Designing a Nanobody Against a Charged, Tyrosine-Lined Helical Surface

A binder for this surface has to satisfy two kinds of chemistry at once. The target is phosphoribosyl-ATP pyrophosphatase, an enzyme of histidine biosynthesis, and the site lies mostly on its helices. Tyrosines offer flat, greasy faces with a polar edge, while lysines and arginines crowd beside them and want negative partners. Acidic residues sit close by too, so a negative charge that suits one spot may be repelled at another. The binder is a nanobody, which reaches the target through three loops, CDR1, CDR2 and CDR3. Every structure and outcome described here was computed, and no experiment has checked any of them.

Target sequence: MDYLQELWEVILNRVKNPREGSYTSKIAMKGKGYAARKVGEEAVEVIVAALEEGKDSLVYEAADLIYHLMVLLAISGVSWEEVVKELESRARHRGGGSAGSGG

Starting nanobody: QVQLVQSGGGLVQAGGSLRLSCAASVRLSRIYLIGWYRQAPGKQRELVADILAHGDPDYADSGKGRFTISRDNAKNTVYLQMNRLKPEDTAVYYCHALYDYVTDAAAWGQGTQVTVSS

Co-folded model of the target and the binder:
Amino acid sequence: MDYLQELWEVILNRVKNPREGSYTSKIAMKGKGYAARKVGEEAVEVIVAALEEGKDSLVYEAADLIYHLMVLLAISGVSWEEVVKELESRARHRGGGSAGSGG
Amino acid sequence: QVQLVQSGGGLVQAGGSLRLSCAASVRLSRIYLIGWYRQAPGKQRELVADILAHGDPDYADSGKGRFTISRDNAKNTVYLQMNRLKPEDTAVYYCHALYDYVTDAAAWGQGTQVTVSS
């Protein structure tokens, strides 16, 4: 299921076409600095959930972190696809380099 | 299925104070935006104040300088302190919590009447 791409498209639309009653639009209108701080806050919540809380909390906070990261990316003009391609490139260079040309 | 239970409100003379409370059925950290709207008879529901999960409050002009929104995470409760009340503050006040940032799904409290007499 490609839900992360669907989520990204919703987020990008709410950033580029602000809408009343939209949390994403409200965060984007507060600006890049605010969105960046939210990413940091959610990262701390993930850490706390992993170390001191249960699996349900960790899943919740991890999803929240991914969401807020996507908002920051959208404000910054970086697409989710670019991040995924960067990760794929790292995997292909390790695996592909070893298998395809030298290993 | 976030449930919001409001308390406070009532009748007060102009110049008086009231504190509204809104208790959530989930941790406030899982509510992205929470606050109050109000609706006077024959008027549209309007924002009064709201506060983000980490405590960044916003106020409508109608209550700026007189109203204070605050959070108590331990009690899962948000408060609206209303000071120097005026007859034009008379309305039903509704707690509102936004808990799904993809759909912007929200919950509403049951409403609390605030009546300010001259």

Residues are numbered sequentially along each chain. In the starting model, the binder's CDR2 acids Asp50, Asp56 and Asp58 paired with the target's Lys26 and Lys30, and Leu52 lay among them against Tyr23 and Tyr34. From CDR1, Arg30, Tyr32 and Leu33 covered Tyr60, Tyr23 and Lys26. From CDR3, Leu98, Tyr101, Val102 and Asp104 reached Tyr23, Tyr67, Leu7 and Arg14. This design was the first baseline.

Round 1. The substitutions were Tyr32Met/Tyr101Ile, in CDR1 and CDR3. For this variant, we'd expect binding to be weaker than the baseline's. Tyr32 had packed against the target's Tyr23 and Asp64 and hydrogen-bonded to Tyr60 and Asp64; Tyr101 had packed on Tyr23 and Tyr67, with its own hydrogen bond to Asp64. The model could not place the new side chains reliably. Losing Tyr32's polar contacts is one plausible factor, but the pair can't be separated. The baseline stood.

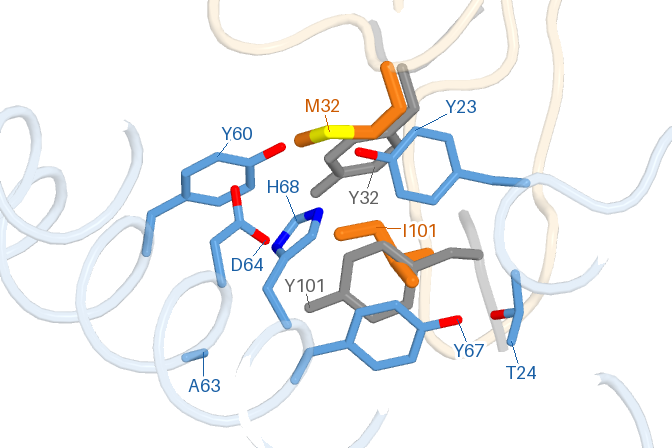
Binder substitutions Tyr32Met and Tyr101Ile near target residues Tyr23, Tyr60, Asp64 and Tyr67, with old side chains in gray, new ones in orange and the target in blue. Each close-up shows one of several predicted models, with close polar atoms joined by dashes; a bond that most other predictions lack is treated as absent in the text.

Round 2. Three substitutions came together: Arg30Glu/Leu98Ile/Asp104Tyr. The interaction between the target and this variant was predicted to suffer. In the baseline, Arg30 rested on Tyr60, Leu98 on Tyr23, and Asp104 formed a salt bridge with Arg14, touched Ser22 and hydrogen-bonded to the backbone of Tyr23. None of the replacements settled into a dependable position. Tyrosine carries no charge to offer Arg14, which may have contributed, though any of the three could be responsible. The baseline was kept.

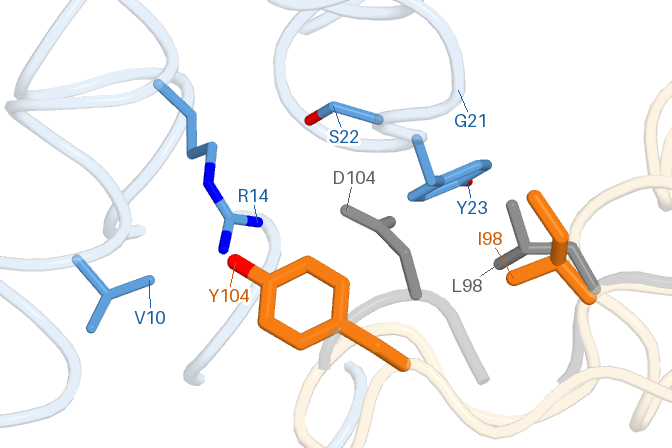
Binder substitutions Leu98Ile and Asp104Tyr near target residues Arg14, Gly21, Ser22 and Tyr23, with the variant laid onto the earlier design's pose.

Round 3. Scored Arg27Lys, a CDR1 substitution. Predicted verdict: neutral. Arg27 had no lasting contact with the target, and neither did Lys27. The swap also preserved the positive charge, so a small effect is unsurprising. Elsewhere, Leu52 lost its packing on the target's Lys26, with no clear consequence for the ranking. The substitution was not carried forward.

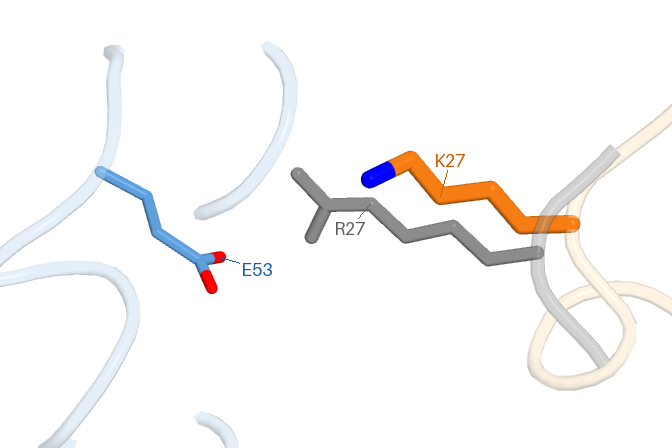
Binder substitution Arg27Lys, with target residue Glu53 drawn.

Round 4. The next set was Asp50Ser/Leu52Ile/Tyr101Trp, two changes in CDR2 and one in CDR3. For this variant, we'd expect binding to be on par with the baseline's. Ser50 lost the salt bridge to Lys26 and kept only a marginal touch. Ile52 stayed on Tyr23 and Tyr34 but let go of Lys26 and Lys30. Trp101 exchanged Tyr23 for Leu7 while holding Tyr67 and the hydrogen bond to Asp64. The retained packing may have offset the lost charge pair, but the changes were not tested apart. The baseline did not move.

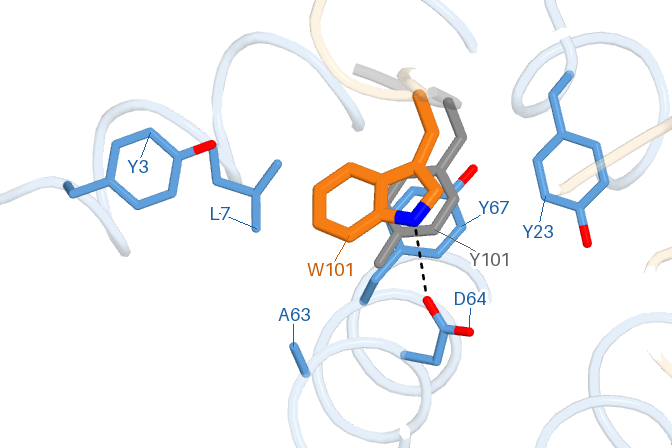
Binder substitution Tyr101Trp near target residues Leu7, Tyr23, Asp64 and Tyr67.

Round 5. Leu33Val in CDR1 was joined to Tyr101Trp in CDR3. The interaction between the target and the Leu33Val/Tyr101Trp variant was predicted to suffer. Leu33 had packed on the target's Lys26, and Tyr101 had bridged Tyr23, Tyr67 and Asp64. The model gave no trustworthy arrangement for either new residue. Valine is shorter than leucine and may cover Lys26 less well, but the tryptophan changed at the same time, so the cause stays open. The baseline was retained.

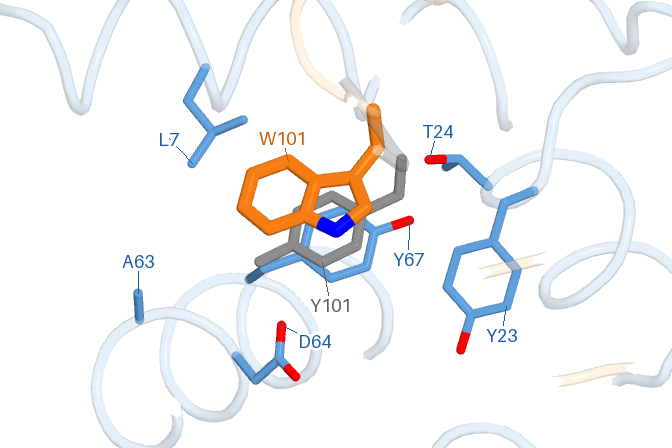
Binder substitution Tyr101Trp near target residues Leu7, Tyr23, Asp64 and Tyr67, from the variant that also carried Leu33Val.

Round 6. Scored Asp100Asn, in CDR3. Predicted verdict: a large gain. Neither the old aspartate nor the new asparagine made a steady contact with the target, so the contacts don't explain the result. What can be said is that the swap removed a negative charge and barely altered the side chain's size. Because this was the only change, the predicted gain belongs to it. Asn100 was carried forward into a new baseline.

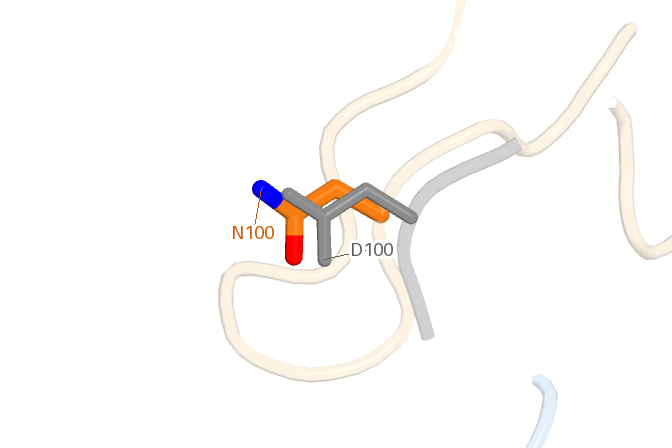
Binder substitution Asp100Asn, with no target residue close enough to be drawn.

Round 7. Val102Tyr altered the CDR3 residue facing the target's Leu7. For the Val102Tyr variant, we'd expect binding to be far weaker than the baseline's. Val102 had packed on Leu7, a small greasy side chain against another greasy one. Tyr102 could not be positioned with confidence. Tyrosine is much bulkier and brings a polar group, so it probably fits poorly where valine sat. The substitution was dropped.

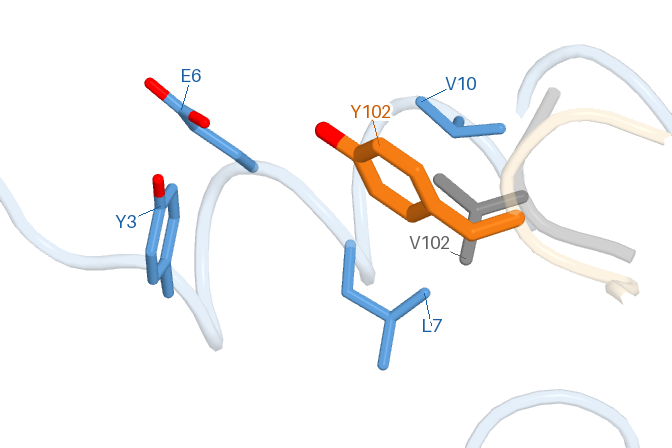
Binder substitution Val102Tyr near target residues Tyr3, Glu6, Leu7 and Val10.

Round 8. Three glycines went in together: Ser29Gly/Arg30Gly/Asp50Gly. The interaction between the target and this variant was predicted to suffer badly. Ser29 had grazed Tyr60, Arg30 had packed on it, and Asp50 had held a salt bridge with Lys26. The variant's binding pose was too uncertain to read. Glycine has no side chain with which to replace any of these contacts, a likely reason for the drop, although the share owed to each position is unknown. The baseline remained.

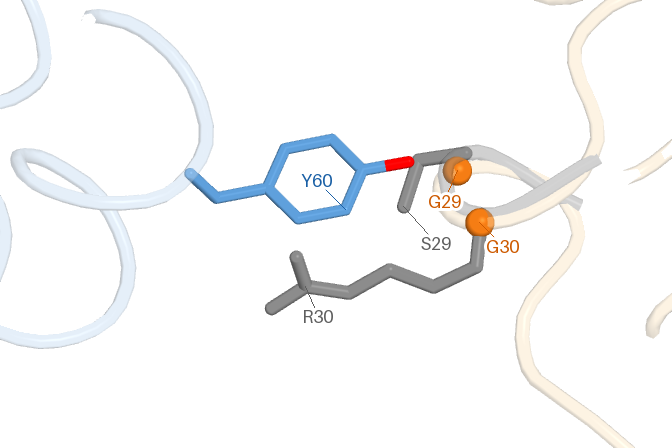
Binder substitutions Ser29Gly and Arg30Gly near target residue Tyr60, with the variant laid onto the earlier design's pose.

Round 9. Scored Asp58Asn/Tyr101Trp, pairing CDR2 with CDR3. Predicted verdict: a large loss. Asp58 had formed salt bridges with both Lys26 and Lys30, while Tyr101 had packed on Tyr23 and Tyr67 and hydrogen-bonded to Asp64. No replacement contacts could be assigned with confidence. Asparagine is neutral and can't form those salt bridges, which may account for part of the fall; the tryptophan's share can't be split off. Neither change was kept.

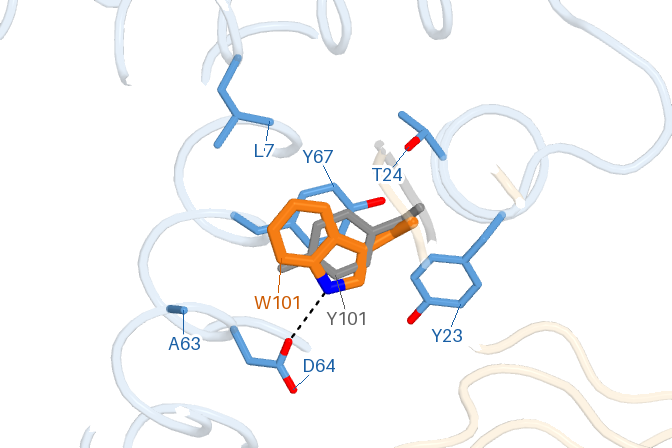
Binder substitution Tyr101Trp near target residues Leu7, Tyr23, Asp64 and Tyr67, from the variant that also carried Asp58Asn.

Round 10. The set was Tyr32Trp/Leu98Asn/Asp104Ser. For this variant, we'd expect binding to be far weaker than the baseline's. Tyr32 had packed on Tyr23 and Asp64 and hydrogen-bonded to Tyr60 and Asp64. Leu98 had covered Ser22 and Tyr23, and Asp104 had paired with Arg14 beside Ser22. The new side chains had no reliable placement. Asparagine is polar where leucine was greasy, and serine lacks aspartate's charge; either could have hurt, as could the tryptophan. The baseline held.

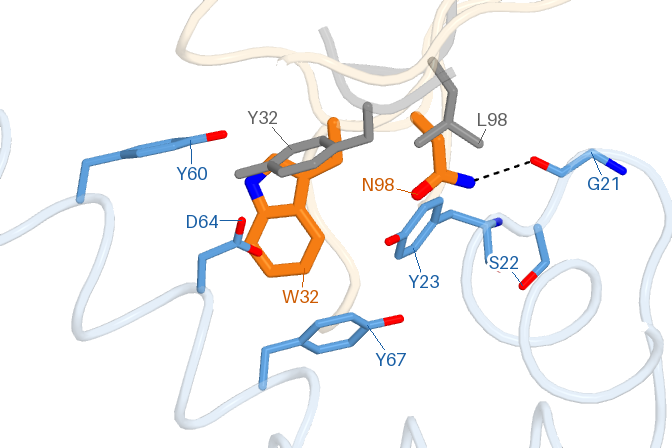
Binder substitutions Tyr32Trp and Leu98Asn near target residues Ser22, Tyr23, Tyr60 and Asp64.

Round 11. Leu98Ile was tried alone in CDR3. The interaction between the target and the Leu98Ile variant was predicted to be essentially unaffected. Leu98 had packed on Ser22 and Tyr23; Ile98 shifted to Gly21 instead. The two side chains are equally greasy and similar in size, which probably explains why the change in neighbors mattered so little. The baseline kept its leucine.

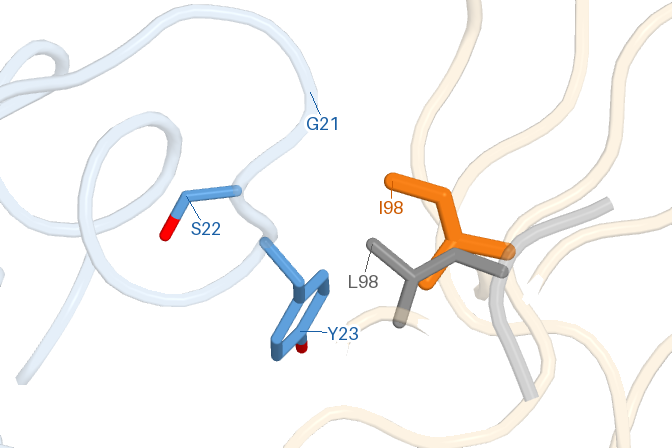
Binder substitution Leu98Ile near target residues Gly21, Ser22 and Tyr23.

Round 12. Scored Leu52Asp/Leu98Val. Predicted verdict: a large gain. Leu52 had packed on Tyr23, Ile27 and Tyr34. Asp52 instead hydrogen-bonded to Tyr34 and formed a salt bridge with Lys38. Val98 made only faint contact with Gly21 and Tyr23. Nearby, His54 gained a hydrogen bond to Glu41 and Asp56 a salt bridge with Lys38, while Asp58 lost its link to Lys30. A negative charge beside Lys38 is a plausible source of the gain, though the two substitutions weren't separated. Both were carried forward.

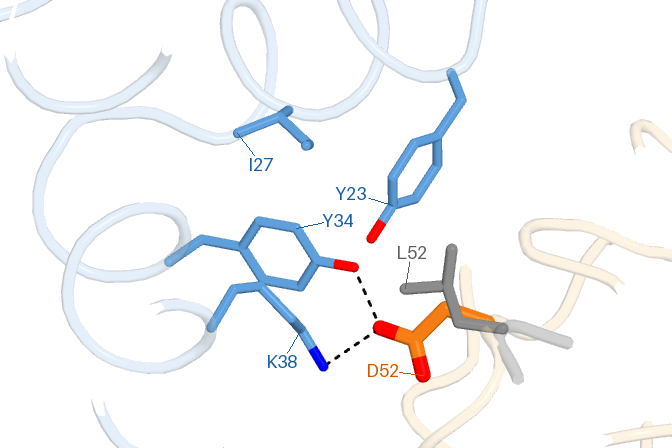
Binder substitution Leu52Asp near target residues Tyr23, Ile27, Tyr34 and Lys38.

Round 13. Three CDR3 changes followed: Val98Leu/Tyr99His/Tyr101Ser. For this variant, we'd expect binding to be stronger than the baseline's. Leu98, the original residue restored, packed on Tyr23 more firmly than valine had. His99, like Tyr99, made no steady contact. Ser101 stayed against Tyr23 and Tyr67 but gave up the hydrogen bond to Asp64. Leu33 gained packing on Tyr23, His54 a hydrogen bond to Lys38, and Asp104 one to the backbone of Tyr23. Tyr32 lost its hydrogen bond to Tyr60, and Asp56 its salt bridge with Lys38. Leucine's larger greasy surface may have helped, but the credit is shared. All three became part of the baseline.

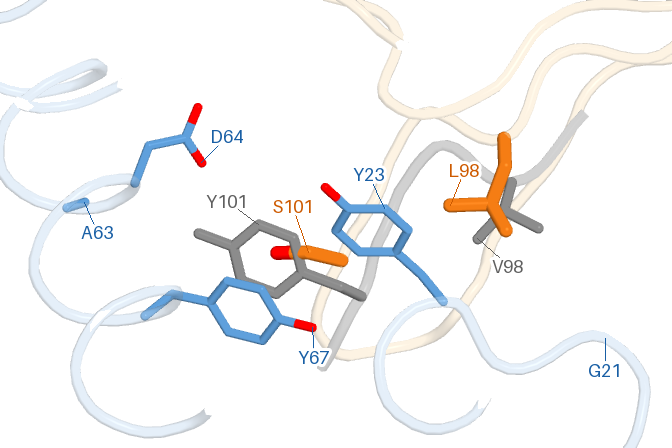
Binder substitutions Val98Leu and Tyr101Ser near target residues Gly21, Tyr23, Asp64 and Tyr67.

Round 14. Thr103Gln/Asp104Thr changed neighboring CDR3 residues. The interaction between the target and this variant was predicted to suffer badly. Thr103 had made no steady contact, and Gln103 only brushed Gly21. Asp104 had formed a salt bridge with Arg19, packed on Ser22 and hydrogen-bonded to the backbone of Tyr23; Thr104 merely packed on Arg19. Asp58 also lost its salt bridge with Lys26. Threonine has no charge to pair with arginine, a probable contributor. The baseline stayed put.

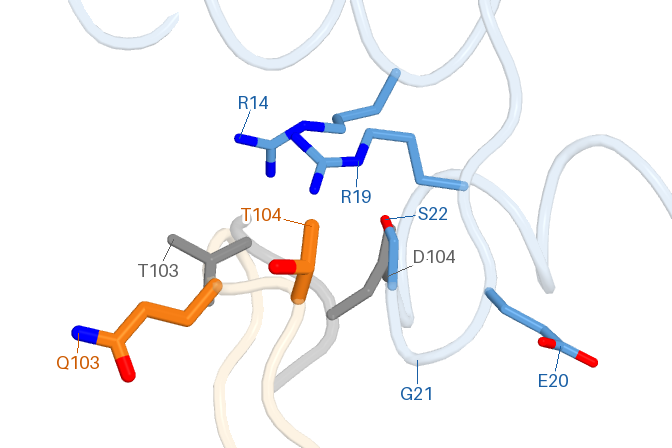
Binder substitutions Thr103Gln and Asp104Thr near target residues Arg14, Arg19, Gly21 and Ser22, with the old binder laid onto the new pose.

Round 15. Scored Arg30Ser/His54Asn. Predicted verdict: a large loss. Ser30 scarcely reached Tyr60, where Arg30 had packed. His54 had hydrogen-bonded to Lys38, Glu41 and Glu45; Asn54 kept only the bond to Lys38, along with packing on Glu41. Leu33 and Asp50 gained contacts with Lys30, and Leu98 with Gly21, but Asp58 lost Lys26, Ser101 lost Tyr23 and Asp104 lost Ser22. Both new side chains are smaller, which may explain their reduced reach. Neither was adopted.

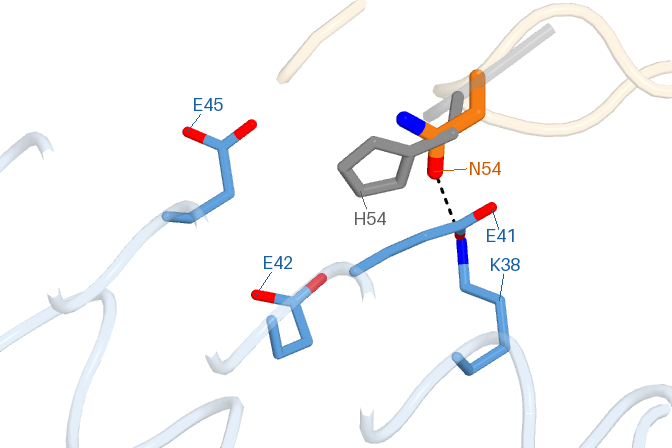
Binder substitution His54Asn near target residues Lys38, Glu41 and Glu45.

Round 16. The combination was Asp50Ser/Leu98Phe/Asp104Glu. For this variant, we'd expect binding to be far weaker than the baseline's. Asp50 had paired with Lys26, Leu98 had packed on Tyr23, and Asp104 had held Arg19, Ser22 and the backbone of Tyr23. The model offered no firm picture of the new contacts. Glutamate keeps the negative charge but is longer, and phenylalanine is bulkier than leucine, so size may be part of the problem. The three effects remain tangled, and the baseline was unchanged.

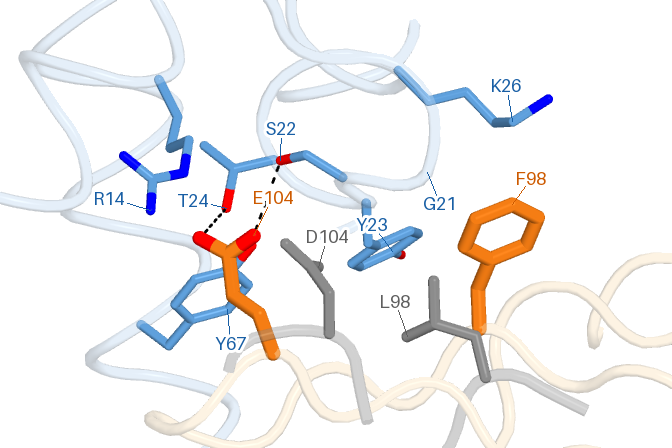
Binder substitutions Leu98Phe and Asp104Glu near target residues Arg14, Gly21, Ser22 and Tyr23.

Round 17. Asp50Thr/Asp52Trp replaced two CDR2 acids. The interaction between the target and this variant was predicted to suffer badly. Asp50 had formed a salt bridge with Lys26. Asp52 had paired with Lys38 and hydrogen-bonded to Tyr34, despite sitting close to the like-charged Glu41. The replacements could not be placed securely. Both remove a negative charge facing a lysine, a likely cause, though their separate effects are unknown. Neither was kept.

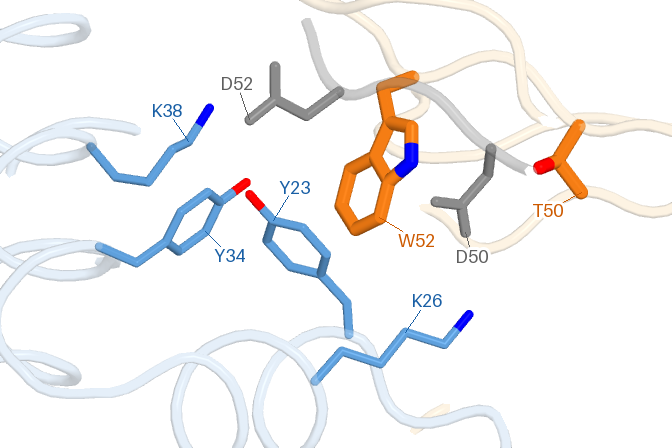
Binder substitutions Asp50Thr and Asp52Trp near target residues Tyr23, Lys26, Tyr34 and Lys38.

The best design overall was therefore the one from round 13, predicted to bind far better than the start. It differs by Leu52Asp, Tyr99His, Asp100Asn and Tyr101Ser.

Final nanobody: QVQLVQSGGGLVQAGGSLRLSCAASVRLSRIYLIGWYRQAPGKQRELVADIDAHGDPDYADSGKGRFTISRDNAKNTVYLQMNRLKPEDTAVYYCHALHNSVTDAAAWGQGTQVTVSS

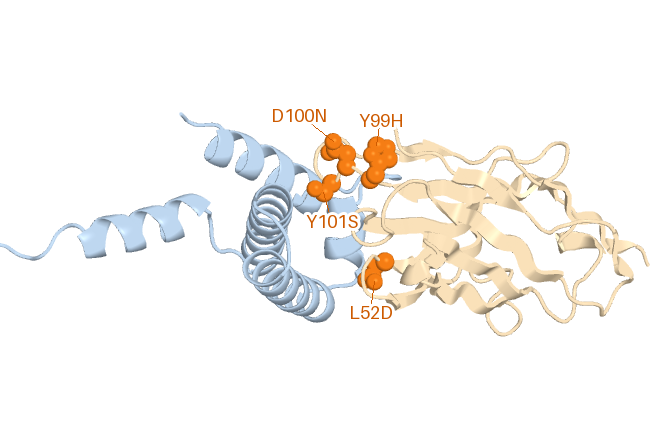
The whole final complex, with the target in pale blue, the binder in pale orange and the side chains that differ from the start as orange spheres.

What does this target want from a binder? The predictions favor short acids in CDR2 opposite its lysines: Asp50 and Asp58 toward Lys26, and Asp52 toward Lys38 and Tyr34. The case for Asp50 is the softest, since one set that removed it came out even. His54 appears useful between Lys38 and Glu41, although its only replacement was tested alongside another change.

In CDR3, position 104 favors aspartate, facing arginine and the backbone of Tyr23; every set that replaced it fell, even the one with glutamate. Position 102 favors a small greasy residue against Leu7, and tyrosine there is best avoided. Position 98 suits leucine or isoleucine against the Gly21–Tyr23 stretch, while asparagine and phenylalanine appeared only in losing sets. Asn100 is the clearest single gain and the least explained.

In CDR1, Tyr32 looks worth keeping for its contacts with Tyr23 and Asp64, and Arg30 for its cover of Tyr60, though neither was tested alone. Position 101 is less settled: serine arrived with a gain, tryptophan gave mixed results, and isoleucine came with a loss. Overall, the predictions favor matching charge to charge in CDR2 and at position 104, keeping greasy residues modest in size, and avoiding swaps that strip out an acid facing a lysine or arginine.